Q: What chemical problem does this site pose for a binder?

A: The target is a MORN repeat protein from Pseudonocardiaceae. Its strands display leucine and aromatic side chains among polar ones, and the adjoining loops carry both kinds of charge. A binder has to cover greasy surface while giving partners to any polar groups it takes out of water. All structures and effects on binding here are computed rather than measured, and reflect how a structure prediction model judges the interface.

Q: The target sequence is: MRVSSDETTMDSTSRVLHHGRPFTGELVDTDEEGSTVAITTYAYGIEHGPQQEWYANGAKQLKGQCERGAAVGEWRRWHPNGQLAEYNLFNKYGELLRLQRWDDAGTLLEDRGSGVTRSL

The starting binder, a nanobody numbered sequentially along its chain, is: EVQLVESGGGVVQPGGSLRLSCAASGFTLSDNVNYWYRQAAGIERELIASIYPNGATEYVDSVKGRFTISRDNSENTMYLQMNSLRAEDTGLYYCASLFLLGPGSGYKYFYWGQGTLVTVSS

The two are predicted to dock like this:
Amino acid sequence: MRVSSDETTMDSTSRVLHHGRPFTGELVDTDEEGSTVAITTYAYGIEHGPQQEWYANGAKQLKGQCERGAAVGEWRRWHPNGQLAEYNLFNKYGELLRLQRWDDAGTLLEDRGSGVTRSL
Amino acid sequence: EVQLVESGGGVVQPGGSLRLSCAASGFTLSDNVNYWYRQAAGIERELIASIYPNGATEYVDSVKGRFTISRDNSENTMYLQMNSLRAEDTGLYYCASLFLLGPGSGYKYFYWGQGTLVTVSS
């Protein structure tokens, strides 16, 4: 099921409701020109499955996935010019293991391993 | 710096009670959804209870009526009251909090405590 974000509400914990019920499906955000800028996948009102965002010009902005509301696996964010801006790696429990960031010219600004030693 | 520190675990007889604590620092607990999970040997972590910013709670069926999650905002601490404990409740108990990472539409991640061991032995 795919619905517009204008048809949904959100409770105080970011659970998405559609017709007053926890939503399962894809939630589509559009800009004022009608271009898709985000598709967010939910199960029972909580982020679960693919997550994608685009700039207004259609360039990719964000890609990753969630399980039970938390980011898992590889997450990427790009600058508007297409240069990779941020890479994050999460384990299956949603703990951040690695963070890397770049400027729009591709210069590495930050590269951190997790301070958490769990799940190694 | 963000920390979650569990305490209150120990050895208890079947039918007994324990109260676990999860003290938070570096953020306000009531701004986030917070959870208790447990992990028995050889299996994956299991969600057992949730508490939302508005104070609403949810439980898995196996603990309903026996466990109570609560929060004391003045101490920035949440609790798990465990009554009528059974051998199957033995495990490592974790608190977890759901955080937003980075700007934009915001994706979320869990921050986990280190765990506190509960052993229910006859």

What comes of changing its CDR3 with Y to P at position 107, K to G at position 108 and Y to K at position 109?

A: Predicted affinity decreases. Neither this design nor the start can be placed reliably on the target, so contacts cannot explain the difference. The start remains the working design.

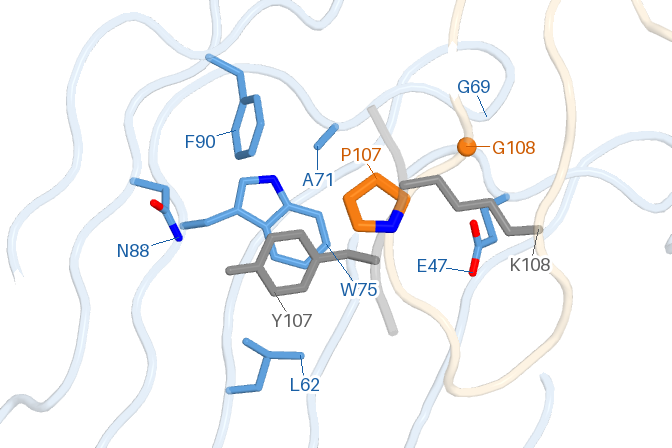
Y to P at position 107 and K to G at position 108 near target E47, W75 and F90, with old side chains gray, new ones orange and target residues blue. Only one of the repeated predictions is pictured each time, with dashes for its possible hydrogen bonds; the discussion ignores those that don't recur across predictions.

Q: What about V to A at position 33, in CDR1, with L to F at position 98 and Y to R at position 107, in CDR3?

A: The modelled interface deteriorates, and the changes are dropped. The binder's placement is still uncertain, leaving no contacts to compare.

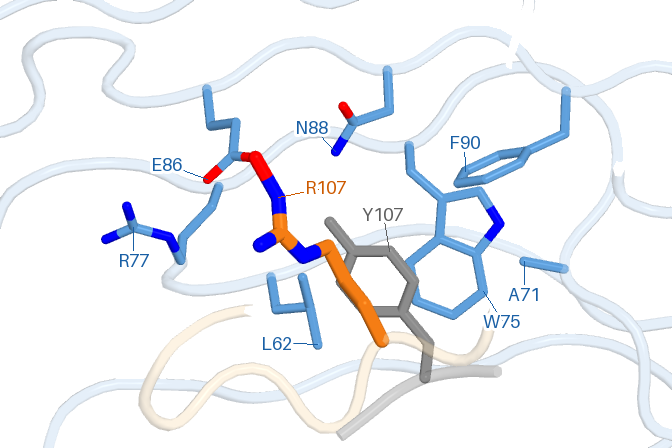
Y to R at position 107, near target W75, E86 and F90.

Q: And P to H at position 53, in CDR2, with Y to W at position 109 and F to H at position 110, in CDR3?

A: Relative to the start, predicted affinity decreases. No dependable binding geometry emerges to show why.

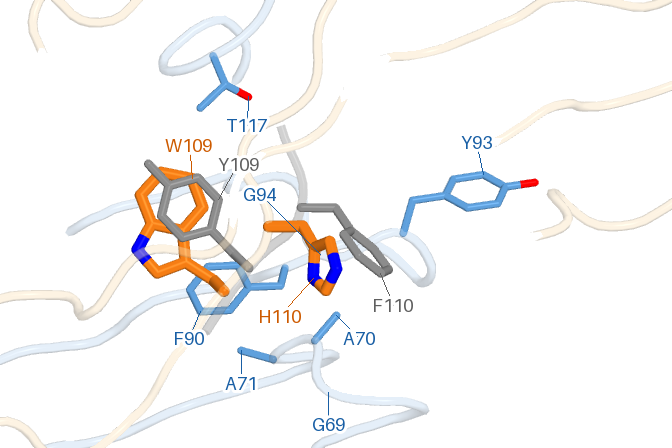
Y to W at position 109 and F to H at position 110, beside target F90, Y93 and G94.

Q: Suppose Y to F at position 107 accompanies F to H at position 110?

A: The modelled interface deteriorates, so the start stays. One ring loses its hydroxyl and the other becomes more polar, but where either would sit is unresolved.

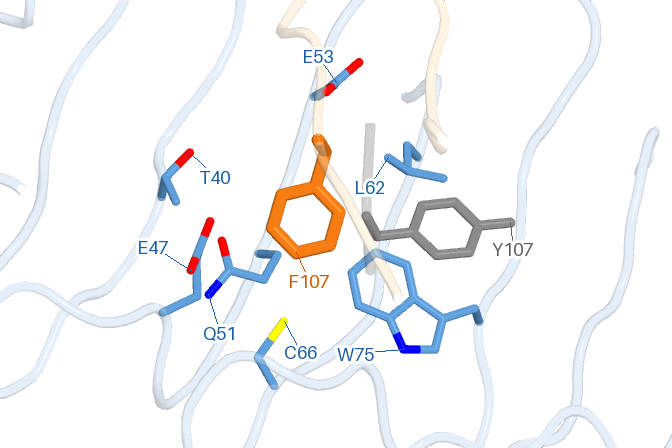
Y to F at position 107, with target E53, L62 and W75.

Q: How about F to L at position 99, G to P at position 106 and F to N at position 110, all in CDR3?

A: Predicted affinity increases greatly, and this becomes the working design. The previously unsettled binder now has a defined placement. Its N110 hydrogen-bonds to the backbone of target Y93 and rests against target G94, with which it also shares a main-chain hydrogen bond. Binder P106 lies against target L62, while binder L99 has no consistent partner.

Asparagine's amide suits an exposed loop backbone, and proline in place of flexible glycine may help hold CDR3 in shape. The changes arrive together, however, so none can take the credit alone.

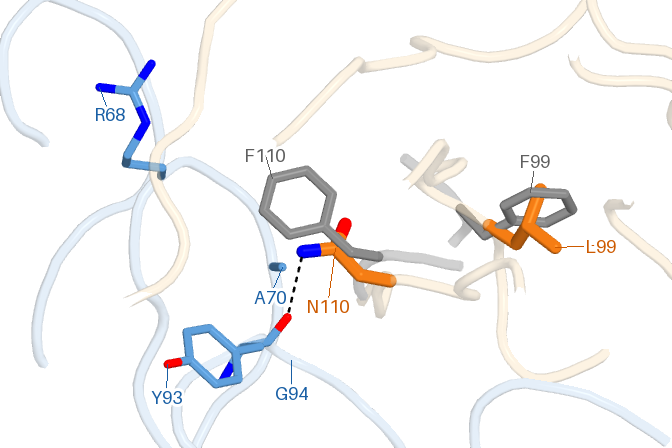
F to N at position 110 and F to L at position 99, with target A70, Y93 and G94.

Q: From there, what follows from A to L at position 56 and E to D at position 58, in CDR2, plus L to Y at position 98?

A: The modelled interface deteriorates sharply, and the defined placement is lost. In the working design, binder A56 grazes target T13, E58 forms a salt bridge with target R15, and L98 leans on target A70. Aspartate keeps the charge but may lack the reach, and either larger side chain could crowd its neighbours. None is kept.

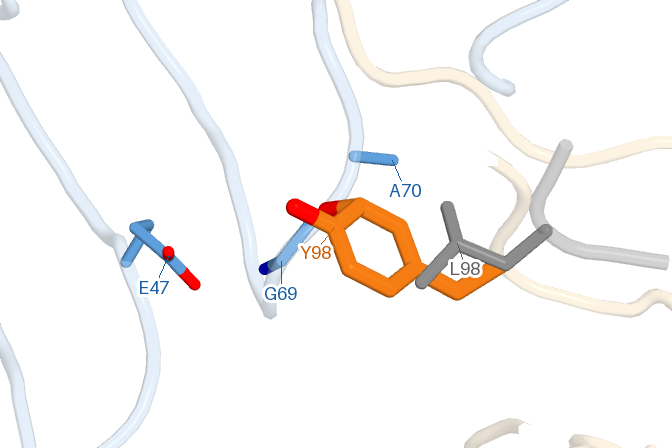
L to Y at position 98, near target E47, G69 and A70.

Q: What of Y to R at position 35, in CDR1, with L to Y at position 98 and Y to R at position 107?

A: A large decrease in predicted affinity rules this design out, and its geometry is unreliable. Binder Y35 has no lasting target contact to lose, but L98 touches target A70, and Y107 nestles among target L62, A71, W75 and F90 while hydrogen-bonding to N88. Arginine's charge plausibly suits that largely nonpolar patch poorly, though the other changes may contribute.

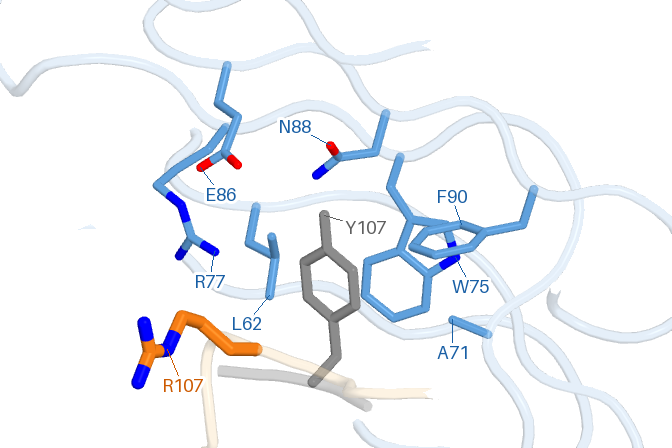
Y to R at position 107, among target L62, W75, N88 and F90.

Q: And Y to I at position 107 with N to F at position 110?

A: The modelled interface improves, and both changes enter the working design. Binder I107 keeps contact with target W75 and F90, giving up tyrosine's contacts with L62 and A71 and its bond to N88. Binder F110 loses the hydrogen bond to target Y93, but lies against A70, Y93 and G94 and retains the main-chain bond to G94. Target L96 now meets binder L101 instead of Y109. Nonpolar packing may be making up for the lost hydrogen bonds.

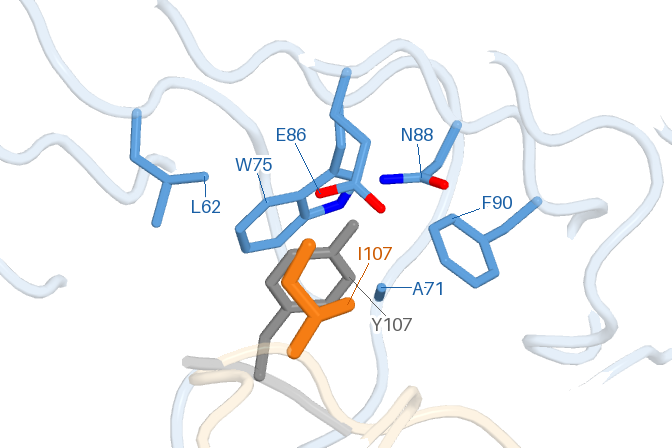
Y to I at position 107, facing target W75, N88 and F90.

Q: What happens with L to F at position 100, Y to F at position 109 and F to N at position 110?

A: Predicted affinity increases, making this the working design. Binder F109 keeps tyrosine's contact with target F90 and adds L96, so a ring without the hydroxyl may settle better on that greasy pair. Binder N110 trades the ring's packing on target A70 and Y93 for the hydrogen bond to Y93's backbone. Neither residue at CDR3 position 100 engages the target steadily, and binder P106 leaves target L62. Which change drives the gain is unresolved.

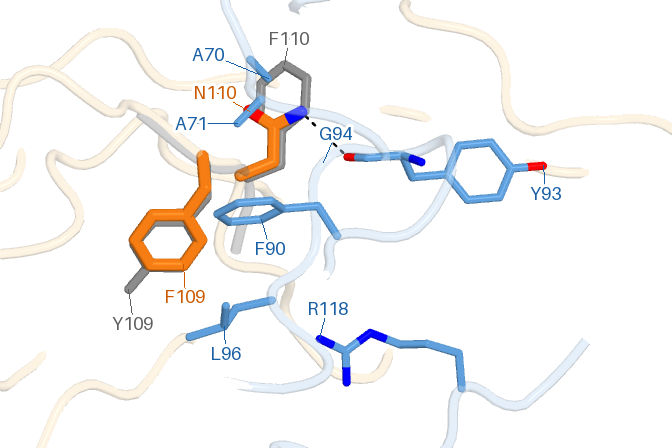
F to N at position 110 and Y to F at position 109, with target F90, Y93, G94 and L96.

Q: How does the binder fare with Y to L at position 52, in CDR2, I to F at position 107 and N to A at position 110?

A: Its modelled interface deteriorates severely, leaving no trustworthy placement. In the working design, which stays, Y52 rests on target T13 and I107 now touches target L62 as well as W75 and F90. Both side chains change shape here, and alanine lacks the amide that binder N110 can offer the backbone of target Y93.

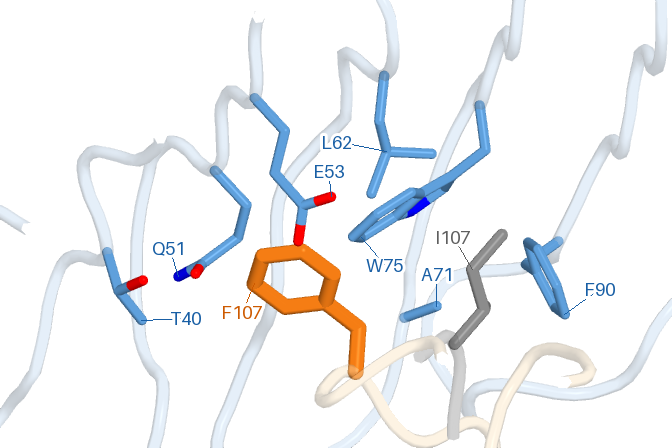
I to F at position 107, beside target L62, W75 and F90.

Q: What about N to F at position 54, in CDR2, with L to F at position 98?

A: Predicted affinity decreases steeply, the docking becomes uncertain, and neither change is kept. Binder N54 hydrogen-bonds to target S12, including its backbone, which a phenyl ring cannot do. A ring replacing binder L98 may also fit poorly against target A70.

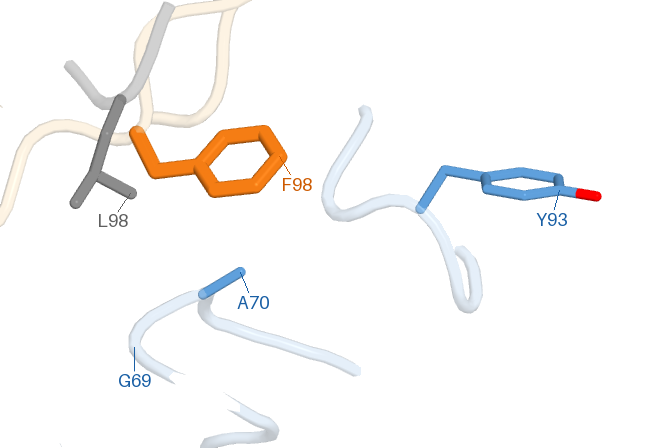
L to F at position 98, near target G69, A70 and Y93.

Q: And E to W at position 58, I to F at position 107 and F to L at position 109?

A: The modelled interface deteriorates greatly, so the working design stands. With no settled arrangement, only the old contacts offer clues. Tryptophan cannot replace the salt bridge to target R15, and the other changes reshape the surface that covers target L62, W75, F90 and L96. Staying hydrophobic may not be enough to preserve that fit.

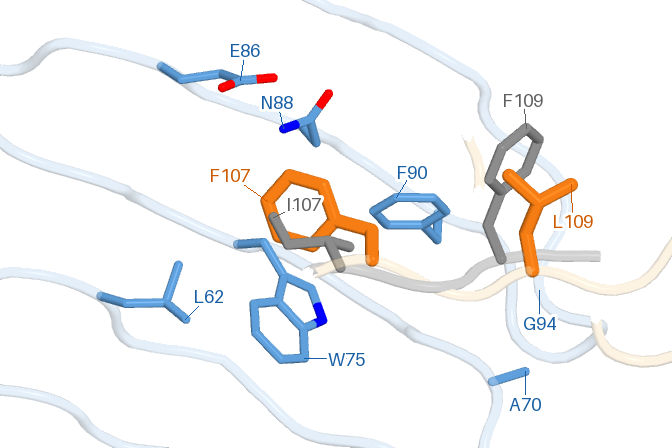
I to F at position 107 and F to L at position 109, with target L62, W75 and F90.

Q: Suppose the changes are Y to S at position 52, L to F at position 101 and N to Q at position 110?

A: Predicted affinity decreases by a wide margin, and the design is set aside, although it keeps a defined placement. Binder S52 still touches target T13. In CDR3, F101 retains leucine's contacts with target L96 and L99 and adds N88 and F90, while binder L98 gains target G69. Binder Q110 preserves the interactions with target G94 but loses the bond to Y93's backbone, perhaps because its longer side chain misplaces the amide. Touching more of the target does not ensure a better prediction.

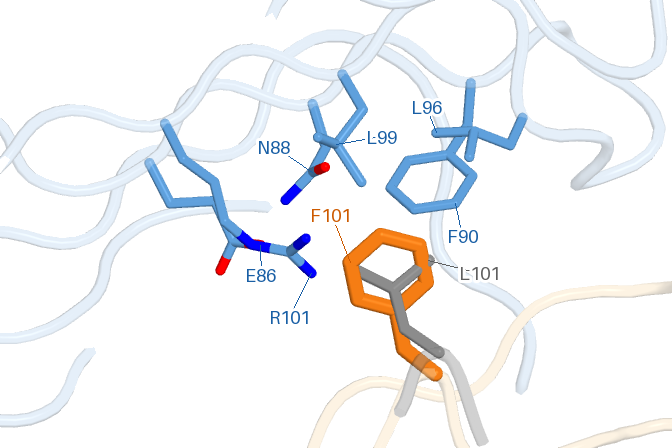
L to F at position 101, among target N88, F90, L96 and L99.

Q: What results from L to S at position 101, K to R at position 108 and F to Y at position 109?

A: A large deterioration of the modelled interface, so nothing carries forward. Binder R108 keeps lysine's salt bridge to target E47 and its main-chain bond to A71, and binder L98 gains target G69. But small, polar S101 loses leucine's hold on target L96 and L99, and binder Y109 touches only target F90. Uncovering target L96 from both positions is a plausible cause.

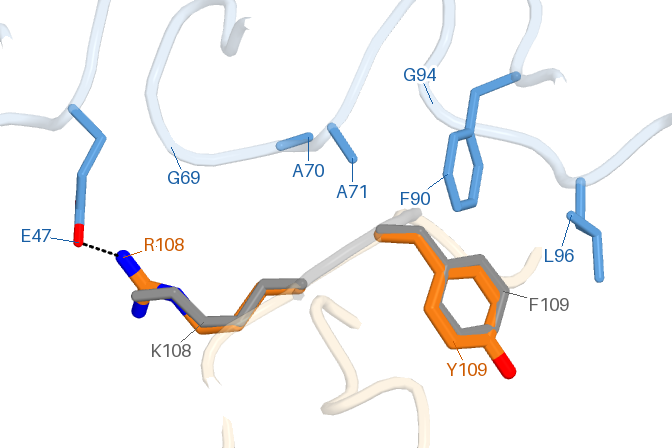
F to Y at position 109 and K to R at position 108, with target E47, A71, F90 and L96.

Q: How about I to R at position 107, K to T at position 108 and F to Y at position 109?

A: Predicted affinity decreases sharply, and the working design is retained. The variant cannot be positioned with confidence. It puts a charge where isoleucine meets target L62, W75 and F90, removes the charge paired with target E47, and adds a hydroxyl to the ring beside target L96. Any of these could be costly.

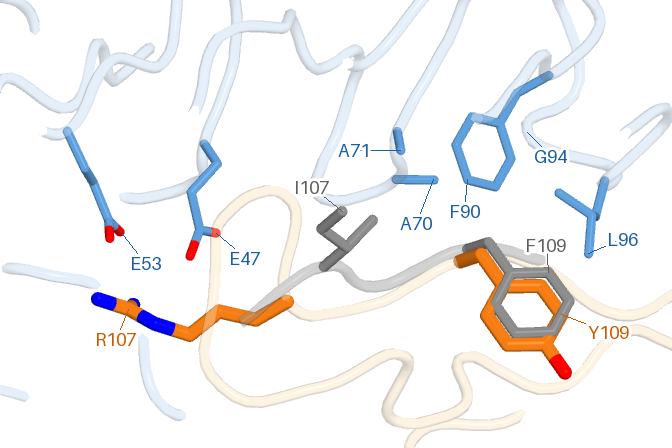
I to R at position 107 and F to Y at position 109, overlaid on the earlier design's pose near target E47, E53, F90 and L96.

Q: And E to Q at position 58, L to H at position 101 and N to S at position 110?

A: The modelled interface deteriorates drastically, with no clear binding geometry, and the changes are discarded. Glutamine lacks the charge for a salt bridge with target R15, histidine is a more polar neighbour for target L96 and L99, and serine may be too short to reach the backbone of target Y93. Their effects cannot be separated.

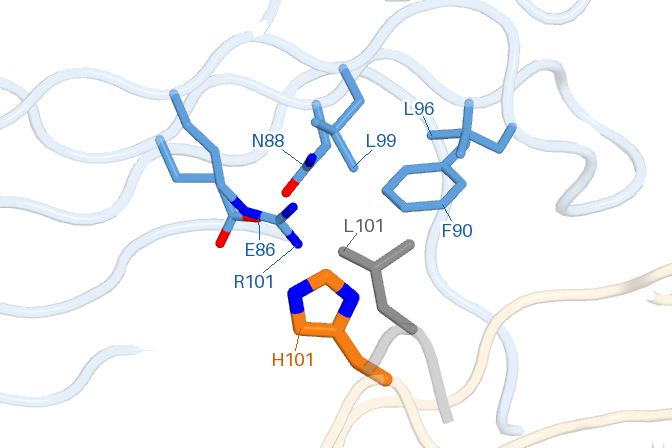
L to H at position 101, superimposed on the earlier design's pose beside target F90, L96 and L99.

Q: What about I to F at position 107, F to Y at position 109 and N to F at position 110?

A: Predicted affinity decreases greatly, and the placement becomes doubtful. The replaced residues cover the target's hydrophobic patch and bond to its Y93 and G94 backbone. Yet binder Y109 and F110 both appear in an earlier working design, alongside I107 and L100. Suspicion therefore falls on F107 or on the combination. Size alone is an unlikely explanation, since tyrosine fits at position 107 in another working design.

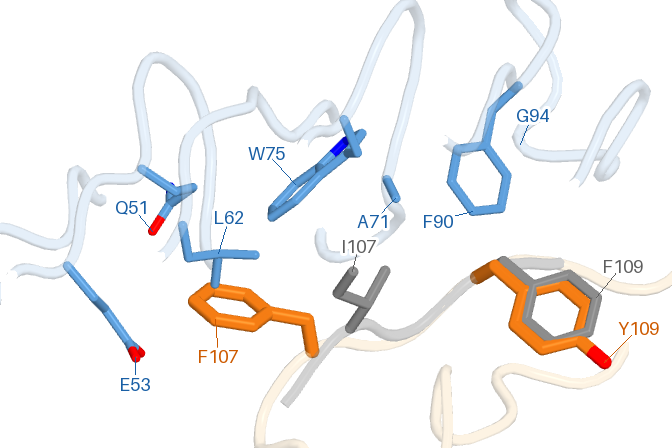
I to F at position 107 and F to Y at position 109, near target L62, W75 and F90.

Q: Which design ranks best overall?

A: The one that differs from the start by F to L at position 99, L to F at position 100, G to P at position 106, Y to I at position 107, Y to F at position 109 and F to N at position 110. Its interface is confidently modelled, and its predicted affinity is far above the start's.

Its sequence is: EVQLVESGGGVVQPGGSLRLSCAASGFTLSDNVNYWYRQAAGIERELIASIYPNGATEYVDSVKGRFTISRDNSENTMYLQMNSLRAEDTGLYYCASLLFLGPGSPIKFNYWGQGTLVTVSS

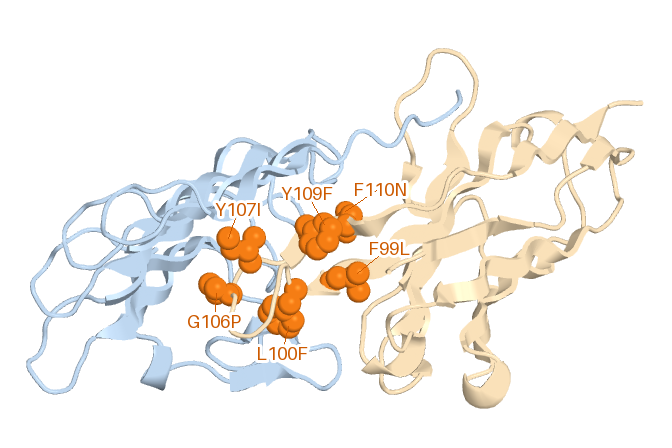
The whole final complex, with the target pale blue, the binder pale orange and side chains that differ from the start as orange spheres.

Q: What does this target want from a binder?

A: The predictions favor a nonpolar CDR3 surface: I107 against target L62, W75 and F90, F109 against target F90 and L96, L101 against target L96 and L99, and L98 against target A70.

Around it they favor matched polar partners. Binder K108 and E58 pair with target E47 and R15, and the amide of binder N54 bonds to target S12, beside Y52 on target T13. Binder positions 108 and 110 make main-chain bonds to target A71 and G94. Asparagine at 110 also reaches the backbone of target Y93, though phenylalanine is accommodated in one improved design. From the binder's framework, E44 pairs with target K92, R45 rests on target Y93, and W112 bonds to that residue's backbone while touching target Y93 and E95.

The predictions disfavor designs with an aromatic at binder position 98, arginine or phenylalanine at 107, or replacements for E58, L101 or K108. Each of these comes with other changes, so they are patterns to be wary of, with their individual costs unknown.